The binder covered a patch of the cysteine-rich CPCC domain-containing protein from Zavarzinia aquatilis where short strands present hydrophobic side chains among glutamates. A glycine-rich loop bordered this patch, as did a tyrosine-bearing loop leading into a helix. The binder was an antibody Fv, numbered here sequentially along each chain. All structures and changes in binding were computed, and none was measured.

Target sequence: MLKPPYRCPCCRSRTFYEQGGLEICPVCFWEDDGQGDLDADEVHGGPNGSLSLTAARRNYAACGASDPLYQDSVRPLTEDER

Starting design: VH: EVQLVESGGGLVQPGGSLRLSCAASGFILSGYYMSWVRQAPGKGLEWVSVISTGGRTYYADSVKGRFTISRHNSKNTLYLQMNSLRAEDTAVYYCARQHKEYAVWGQGTTVTVSS VL: DIVMTQSPSFLSASVGDRVTITCRASQGISKPLAWYQQKPGKAPKLLIYAASTLESGVPSRFSGSGSGTEFTLTISSLQPEDFATYYCQQSLRVKAVTFGQGTKLEIK

The predicted pose of the binder on its target:
């Protein structure tokens, strides 16, 4: 399997095989609904619930997960994911 | 109370069509990813289709080109249009609300494809 | 597609037993792994998500573990109401969800 070429927009780890492909990041648990910098402050609902990407980034910086509820479901990025 | 209720199942001949409905209450359906999952008699669970909050749709290979997932936002209802039905489509069909996993399920509606 | 293989497919056990069910993925999925309980004529019920997080209202005798390709569901002391069929589910990608074939747990 090739290494994931795309970065998670929340934690910036290289964990995605597609952009906006509805994948769950193993490092921060953000589900890639296609949000990026241009709409980061919006709440789109769906798999990320009431979180905007901006809020998820803040959570990741504070606790290591996009949502504190999922702190036990994540792991540190690996060197290949940097 | 959050609830999903499927309807529209029945007996249909191979090659026929059927439309399933899933009425949602207690939440706004278009704010969630919504999925169809089926279970053939005596068999396991099989994912069928999903519609995203933005309206993008995805299908299992076994139904791609024959089934169409859709929703009607003002009716708070999810649909599955099933065309060109085959015997192997015989199953109980569940709708499920998705938040990374399926915590909310309907009770299912039965589709039987038989001559 | 990521194939999920459960073992055993069938398990006979007594009330009070410790039961372990294994789910193996055909490729690494990290942590988006759920476990469901299903009784005849009923919809599946979520027990565990994200491999190890207990769903609200689920008894603490249920636990999950694993990551990558191998995952387990454990029932620490089997109760009469636990006789059911159990399914694992990977959801690494919402558009490509797959389930294990199921494990039927019956009373001995």
């Amino acid at each position: 399997m090739l290494k994931p070429p795309y970065r998670c927009p929340c934690c910036r780890s290289r964990t995605f095989y597609e952009q906006g492909g509805l994948e769950i990041c193993p490092v921060c648990f953000w589900e890639d609904d296609g949000q990026g910098d241009l709409d980061a402050d919006e709440v789109h609902g769906g798999p990320n619930g009431s979180l905007s990407l901006t809020a998820a980034r803040r959570n990741y910086a504070a606790c290591g997960a996009s949502d504190p509820l999922y702190q036990d479901s994540v792991r540190p990025l690996t060197e290949d994911e940097r | 109370e959050v609830q999903l209720v499927e309807s529209g199942g029945g007996l249909v001949q191979p090659g026929g069509s059927l439309r399933l409905s899933c009425a949602a209450s207690g939440f706004i359906l278009s704010g969630y990813y919504m999925s169809w999952v089926r279970q053939a008699p005596g068999k396991g669970l099989e994912w069928v289709s999903v519609i995203s909050t933005g309206g993008r749709t995805y299908y299992a290979d076994s139904v791609k080109g024959r089934f169409t997932i859709s929703r009607h936002n003002s009716k708070n209802t999810l649909y599955l249009q099933m065309n060109s039905l085959r015997a192997e489509d015989t199953a109980v069909y569940y709708c499920a609300r998705q938040h990374k996993e399926y915590a909310v399920w309907g009770q299912g509606t039965t589709v039987t494809v038989s001559s | 597609d990521i194939v999920m293989t459960q073992s055993p497919s069938f398990l006979s056990a007594s009330v009070g037993d410790r039961v372990t069910i294994t789910c193996r993925a055909s490729q690494g999925i990290s942590k988006p792994l759920a476990w469901y309980q299903q009784k005849p004529g009923k919809a599946p019920k979520l027990l565990i998500y994200a491999a190890s997080t207990l769903e609200s209202g689920v008894p603490s005798r249920f636990s999950g573990s694993g990551s990558g390709t191998e995952f387990t569901l454990t029932i620490s002391s089997l109760q009469p109401e636990d006789f059911a069929t159990y399914y694992c589910q990977q959801s690494l990608r919402v558009k490509a969800v797959t389930f294990g074939q199921g494990t039927k747990l019956e009373i001995k």

At the start, heavy-chain Y33 and Y58 lay against target L22, while heavy-chain H99 and K100 met target Y70. The light-chain CDR3 ran along target L22 to I24 and formed salt bridges with target E18 and E23. Each round made one or more substitutions in the best design so far and was compared with it.

With light-chain R93N, in the first round, the binder was predicted to bind less tightly. The arginine had rested against target E23 and paired with its charge. The variant could not be placed reliably, but a short, neutral asparagine plausibly suited this acidic neighbor less well. R93 stayed.

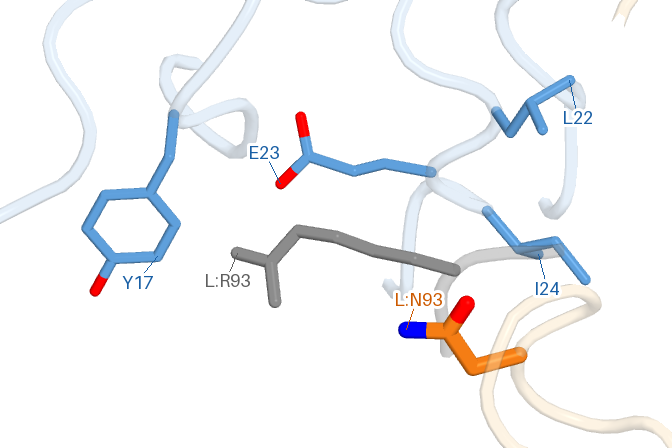
Light-chain R93N is shown near target L22, E23 and I24, with the old side chain in gray, the new one in orange and target residues in blue. Only one of the repeated predictions is pictured each time, with dashes for its possible hydrogen bonds; the discussion ignores those that don't recur across predictions.

Round two combined heavy-chain G31L, Y33L and R56W with light-chain Y49A, which probably impaired binding, according to the model. Heavy-chain G31 and R56 had hydrogen-bonded to the backbone of target G46 and G20, respectively, and Y33 had covered target L22, G46 and P47. Light-chain Y49 had only grazed target L69. With no dependable pose, the loss could not be assigned to any one substitution, and all were dropped.

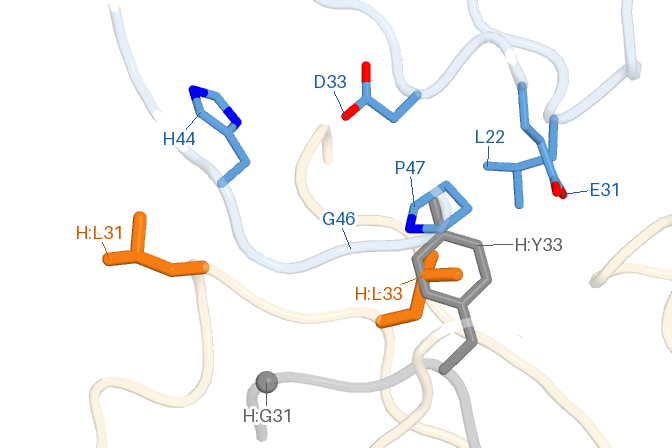
Heavy-chain Y33L and G31L are shown with target L22, E31, G46 and P47.

The heavy-chain H99L variant came next, and its predicted binding was judged better. Leucine gave up the histidine's hydrogen bond to target Y70 and settled against target G46. Light-chain S30 and K31 gained hydrogen bonds to target S73 and the L69 backbone, respectively, while light-chain R93 lost its salt bridge. The benefit may have come from this wider rearrangement more than from leucine itself. H99L was carried forward.

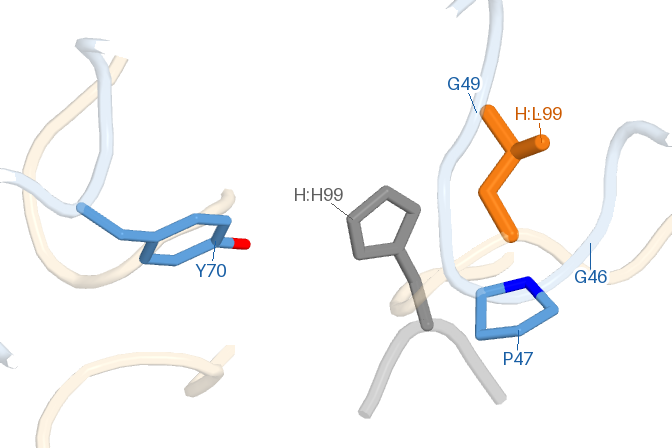
Heavy-chain H99L is shown with target G46, P47 and Y70.

In round four, heavy-chain T53L and R56E with light-chain Y49I were predicted to lower affinity sharply. T53 had lain against target H44, R56 had bonded to the target G20 backbone, and Y49 had contacted target L69. No trustworthy pose emerged. Placing a glutamate near an already acidic surface was one possible cause, though it was not tested alone. The set was discarded.

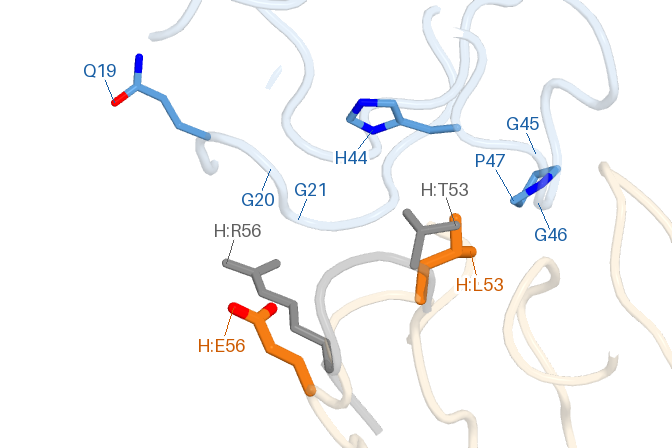
Heavy-chain T53L and R56E are shown with target G20, G21 and H44.

Round five joined heavy-chain S52N with light-chain P32V, A50L and R93K, and the computed effect was favorable. On the light chain, V32 met target I24 where proline had met F29 and Y70, and the larger L50 took up that aromatic pair. K93 lay along target E23, while heavy-chain N52 only brushed target L22. Heavy-chain Y33 gained a hydrogen bond to target E31 as heavy-chain K100 lost its salt bridge there. Fuller coverage of the hydrophobic patch may explain the gain, but no substitution could be credited separately. All four were kept.

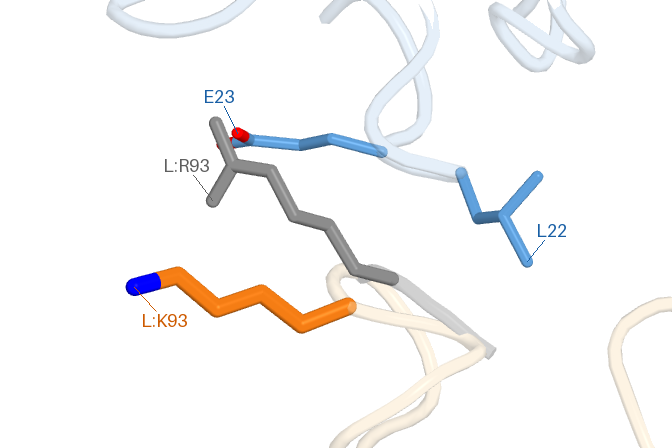
Light-chain R93K is shown beside target L22 and E23, with the old binder laid onto the new pose.

For light-chain V94T, predicted binding remained about the same. Valine had sat among target L22, I24 and P47, with a backbone hydrogen bond to L22. The similarly sized threonine kept that bond and added others to the target L22 backbone and E31. These perhaps only repaid the cost of burying a hydroxyl, and valine was retained.

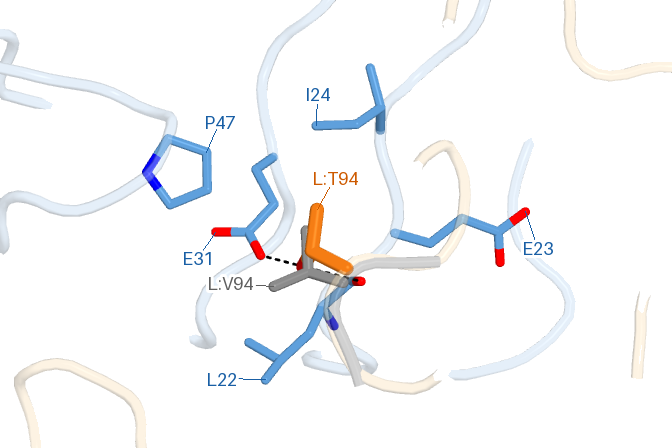
Light-chain V94T is shown with target L22, I24, E31 and P47.

With light-chain L92Y, the modelled binder appeared to bind far less tightly. Tyrosine still touched target I24, but the backbone hydrogen bond to that residue disappeared. Heavy-chain Y33 and T53 also lost their bonds to target E31 and H44, and a restored heavy-chain K100 salt bridge did not compensate. The ring may have been too bulky to let the loop sit against the strand. L92 stayed.

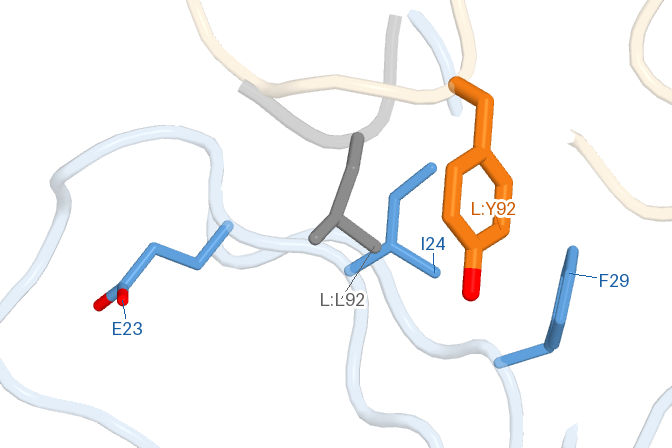
Light-chain L92Y is shown with target E23, I24 and F29.

Heavy-chain G31S, in round eight, probably made no difference to predicted binding. Glycine had by then been only skimming target G45 and G46, whereas serine made a backbone hydrogen bond to G46. That bond did not involve the new side chain and brought no evident gain, so the substitution was not adopted.

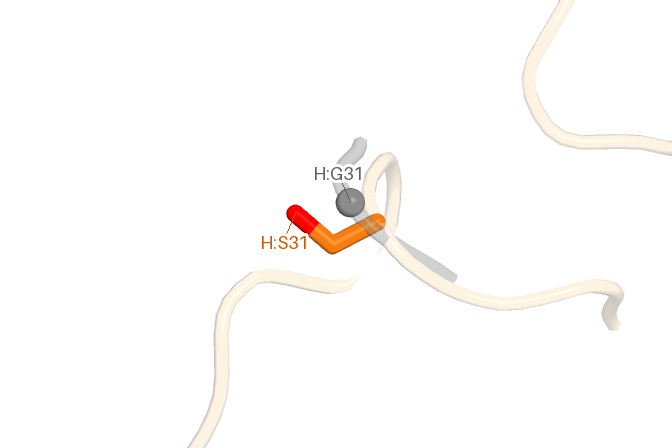
Heavy-chain G31S is shown, with no target residue close enough to be drawn.

The heavy-chain G31H variant followed, and its computed binding was judged equivalent. The same backbone bond to target G46 formed, and heavy-chain T53 came against target G45. Since serine and histidine behaved alike, the side chain here probably contributed little. Glycine remained.

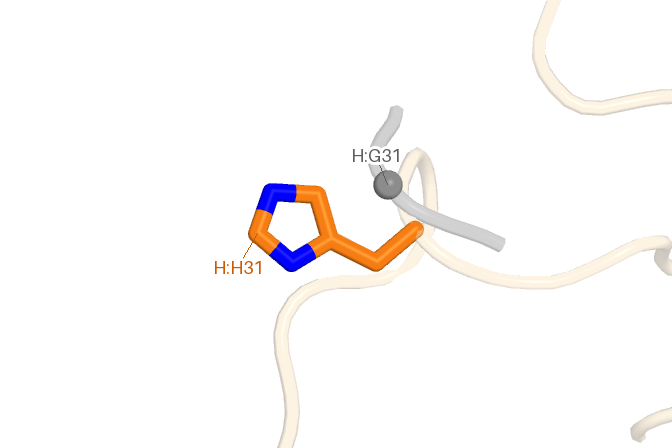
Heavy-chain G31H is shown, with no target residue near enough to appear.

Round ten brought heavy-chain N52L and T53S together with light-chain V32A and S91R, a set predicted to be strongly affinity-lowering. Heavy-chain L52 gained contact with target L22, but S53 lacked threonine's bond to the target H44 backbone. Light-chain A32 scarcely reached target I24, and R91 formed a salt bridge with target E31 while heavy-chain Y33 lost its hold on that glutamate. The new charge pair apparently could not offset the lost contacts, though the individual effects were unresolved. None was kept.

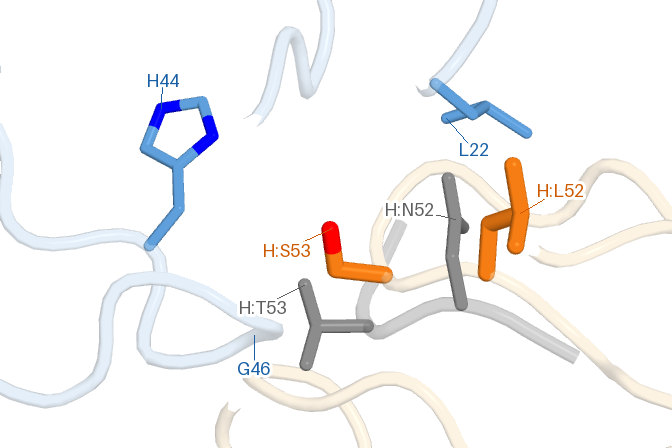
Heavy-chain T53S and N52L are shown with target L22, H44 and G46.

Heavy-chain Y33K, tried alone, was computed to be highly unfavorable. The tyrosine had spanned target L22, G46 and P47 and hydrogen-bonded to target E31. The lysine variant yielded no reliable pose. Lysine could in principle pair with the glutamate, but presumably could not replace the broad ring, a reading also consistent with the earlier set containing Y33L. Y33 was retained.

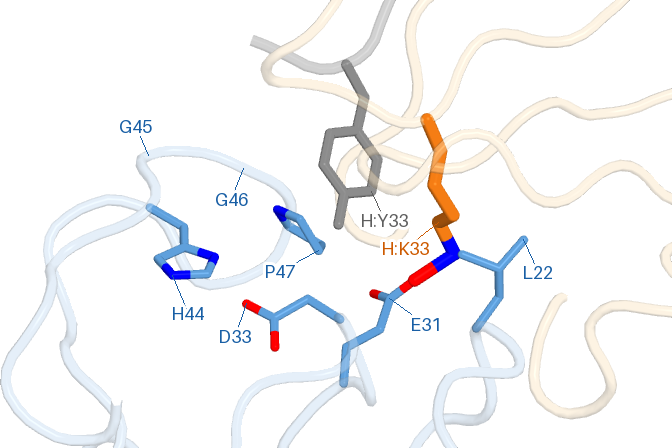
Heavy-chain Y33K is shown with target L22, E31, G46 and P47.

For heavy-chain Y58I, predicted binding deteriorated. Both side chains contacted target L22. Heavy-chain R56 regained its bond to the target G20 backbone, while light-chain K95 lost contact with target G21. These shifts did not clearly explain the result, although a flat ring may have covered L22 better than a branched chain. Y58 stayed.

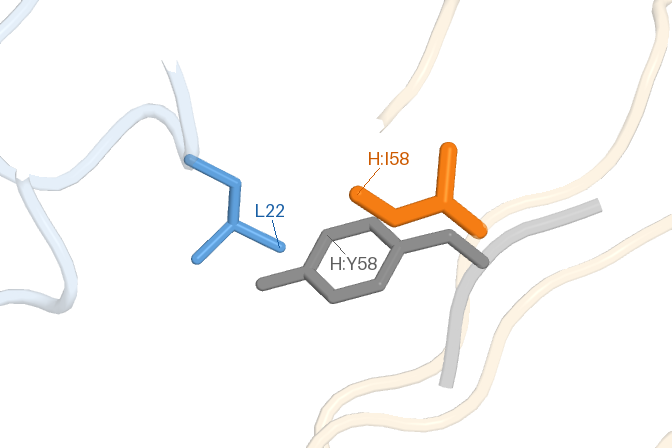
Heavy-chain Y58I is shown beside target L22.

With light-chain K31Q, the binder was expected to hold the target less tightly. Glutamine lay against target S73 just as lysine had, so the contacts offered no explanation. Loss of a positive charge near target D72 was a possible reason, and lysine was kept.

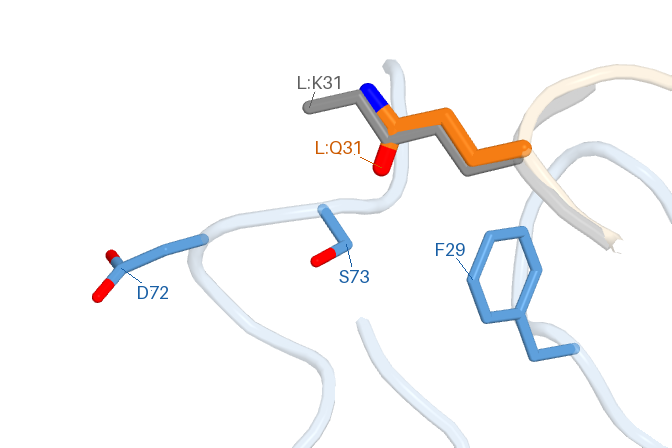
Light-chain K31Q is shown with target F29, D72 and S73.

Light-chain V94L, in round fourteen, probably improved binding, as modelled. Leucine preserved the backbone bond to target L22 and the contacts with I24 and P47, and extended to target E31. Heavy-chain G31 regained its bond to target G46, while heavy-chain K100 lost one to the P47 backbone. The extra carbon likely filled space that valine and threonine had left open. V94L was carried forward.

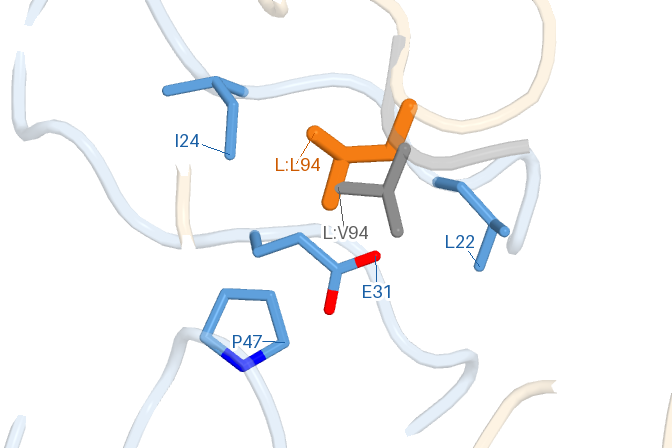
Light-chain V94L is shown with target L22, I24, E31 and P47.

The light-chain L94W variant was tried next, and its predicted binding was judged far worse. Leucine had fitted among target I24, E31 and P47, whereas the tryptophan variant could not be positioned with confidence. The site appeared to have room for leucine but not for a fused ring system. L94 remained.

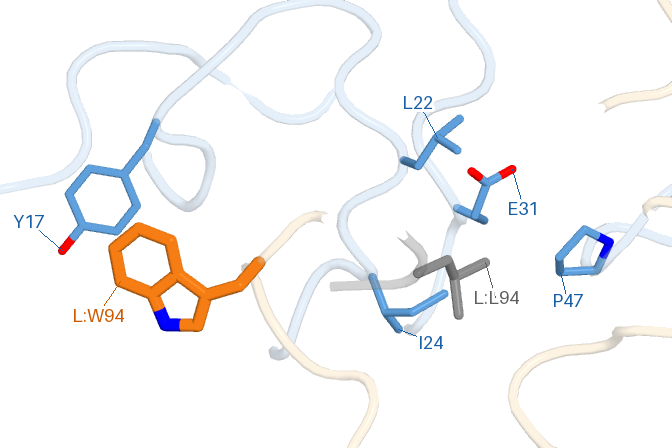
Light-chain L94W is shown near target L22, I24, E31 and P47, with the variant laid onto the earlier design's pose.

Light-chain Y49I, now on its own, was predicted to preserve affinity. Neither side chain at this framework position made lasting contact with the target. This pointed toward the heavy-chain substitutions as the cause of the loss in round four, although Y49 had still touched target L69 then. Tyrosine was left in place.

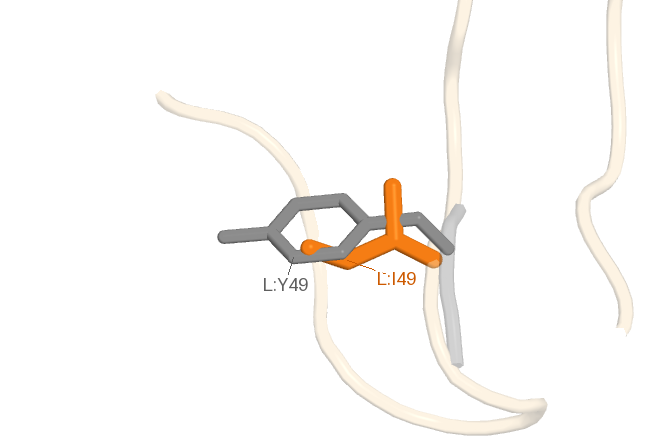
Light-chain Y49I is shown, with no target residue within drawing range.

Round seventeen combined heavy-chain L99K and K100Q with light-chain L92I, and the predicted effect was favorable. Heavy-chain K99, like the leucine before it, was marginal to the interface. Q100 gave up target F29 but kept contact with I24 and the hydrogen bond to Y70. Light-chain I92 preserved the backbone bond to target I24 that tyrosine had lost. Light-chain K31 gained a bond to the target D72 backbone, and light-chain L94 met target L22. A neutral amide may have suited the hydrophobic surroundings better than lysine, but its share was not isolated. All three were kept.

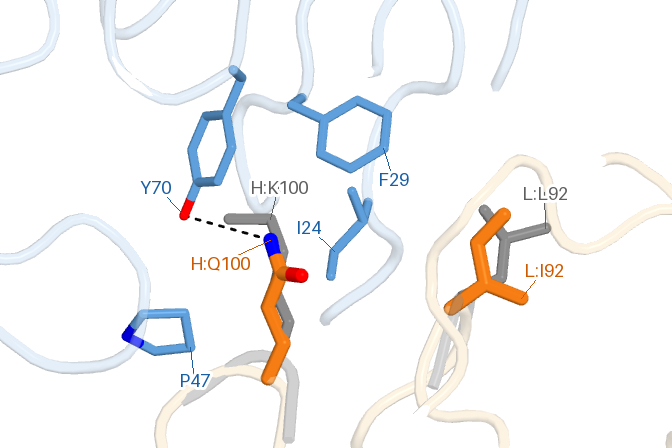
Heavy-chain K100Q and light-chain L92I are shown with target I24, F29, P47 and Y70.

For light-chain L50F, computed binding declined. Phenylalanine contacted target F29 and Y70 as leucine had, but light-chain L94 lost contact with target I24. The larger ring may have nudged the binder out of its seat, and leucine was retained.

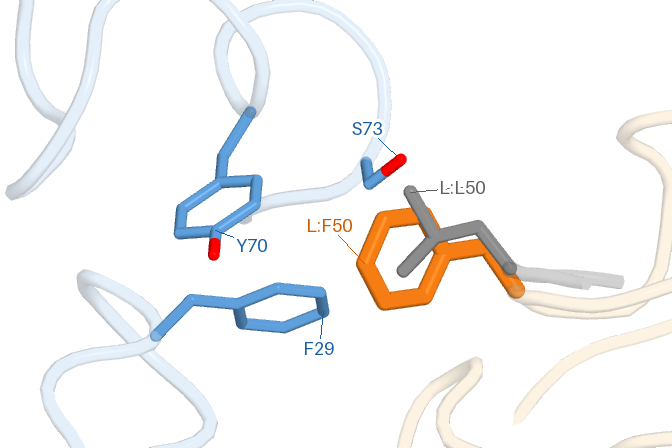
Light-chain L50F is shown with target F29, Y70 and S73.

The best design overall came from round seventeen. Relative to the start, it carried heavy-chain S52N, H99K and K100Q and light-chain P32V, A50L, L92I, R93K and V94L. It was predicted to bind far better than the starting design, and its interface was modelled with confidence.

Final design: VH: EVQLVESGGGLVQPGGSLRLSCAASGFILSGYYMSWVRQAPGKGLEWVSVINTGGRTYYADSVKGRFTISRHNSKNTLYLQMNSLRAEDTAVYYCARQKQEYAVWGQGTTVTVSS VL: DIVMTQSPSFLSASVGDRVTITCRASQGISKVLAWYQQKPGKAPKLLIYLASTLESGVPSRFSGSGSGTEFTLTISSLQPEDFATYYCQQSIKLKAVTFGQGTKLEIK

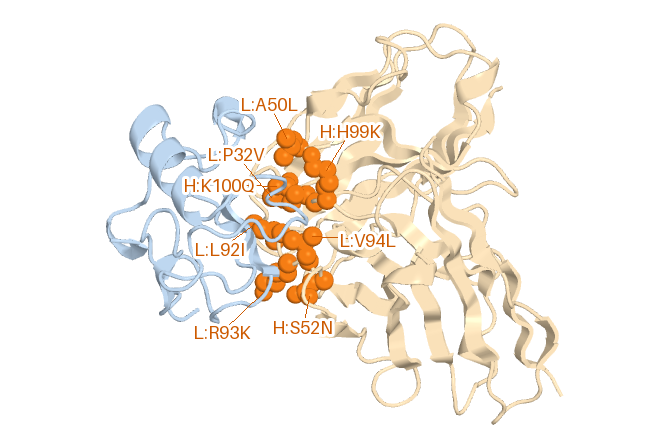
The whole final complex is shown with the target in pale blue, the binder in pale orange and side chains that differ from the start as orange spheres.

Overall, the predictions favored close, uncrowded coverage of target L22, I24, F29, P47 and Y70. On the heavy chain, that meant tyrosine at 33, reaching target E31, and tyrosine at 58 over target L22. On the light chain, it meant leucine at 94 and medium aliphatic side chains at 32, 50 and 92, with the backbones of 92 and 94 bonded to the target strand. Polar support came from heavy-chain T53 at the target H44 backbone and Q100 at Y70, and from light-chain lysines at 31, 93 and 95 near target D72, E23 and E18, respectively. Support for light-chain V32 and heavy-chain T53 and Q100 rested only on combined substitutions, and light-chain K95 was never varied. Heavy-chain 31 and light-chain 49 tolerated some change without gain. The predictions argued against aromatic rings at light-chain 50, 92 and 94, against removing the positive charge at light-chain 31 or 93, and against giving up either heavy-chain tyrosine. An added hydrogen bond or salt bridge was not, by itself, a sign of better predicted binding.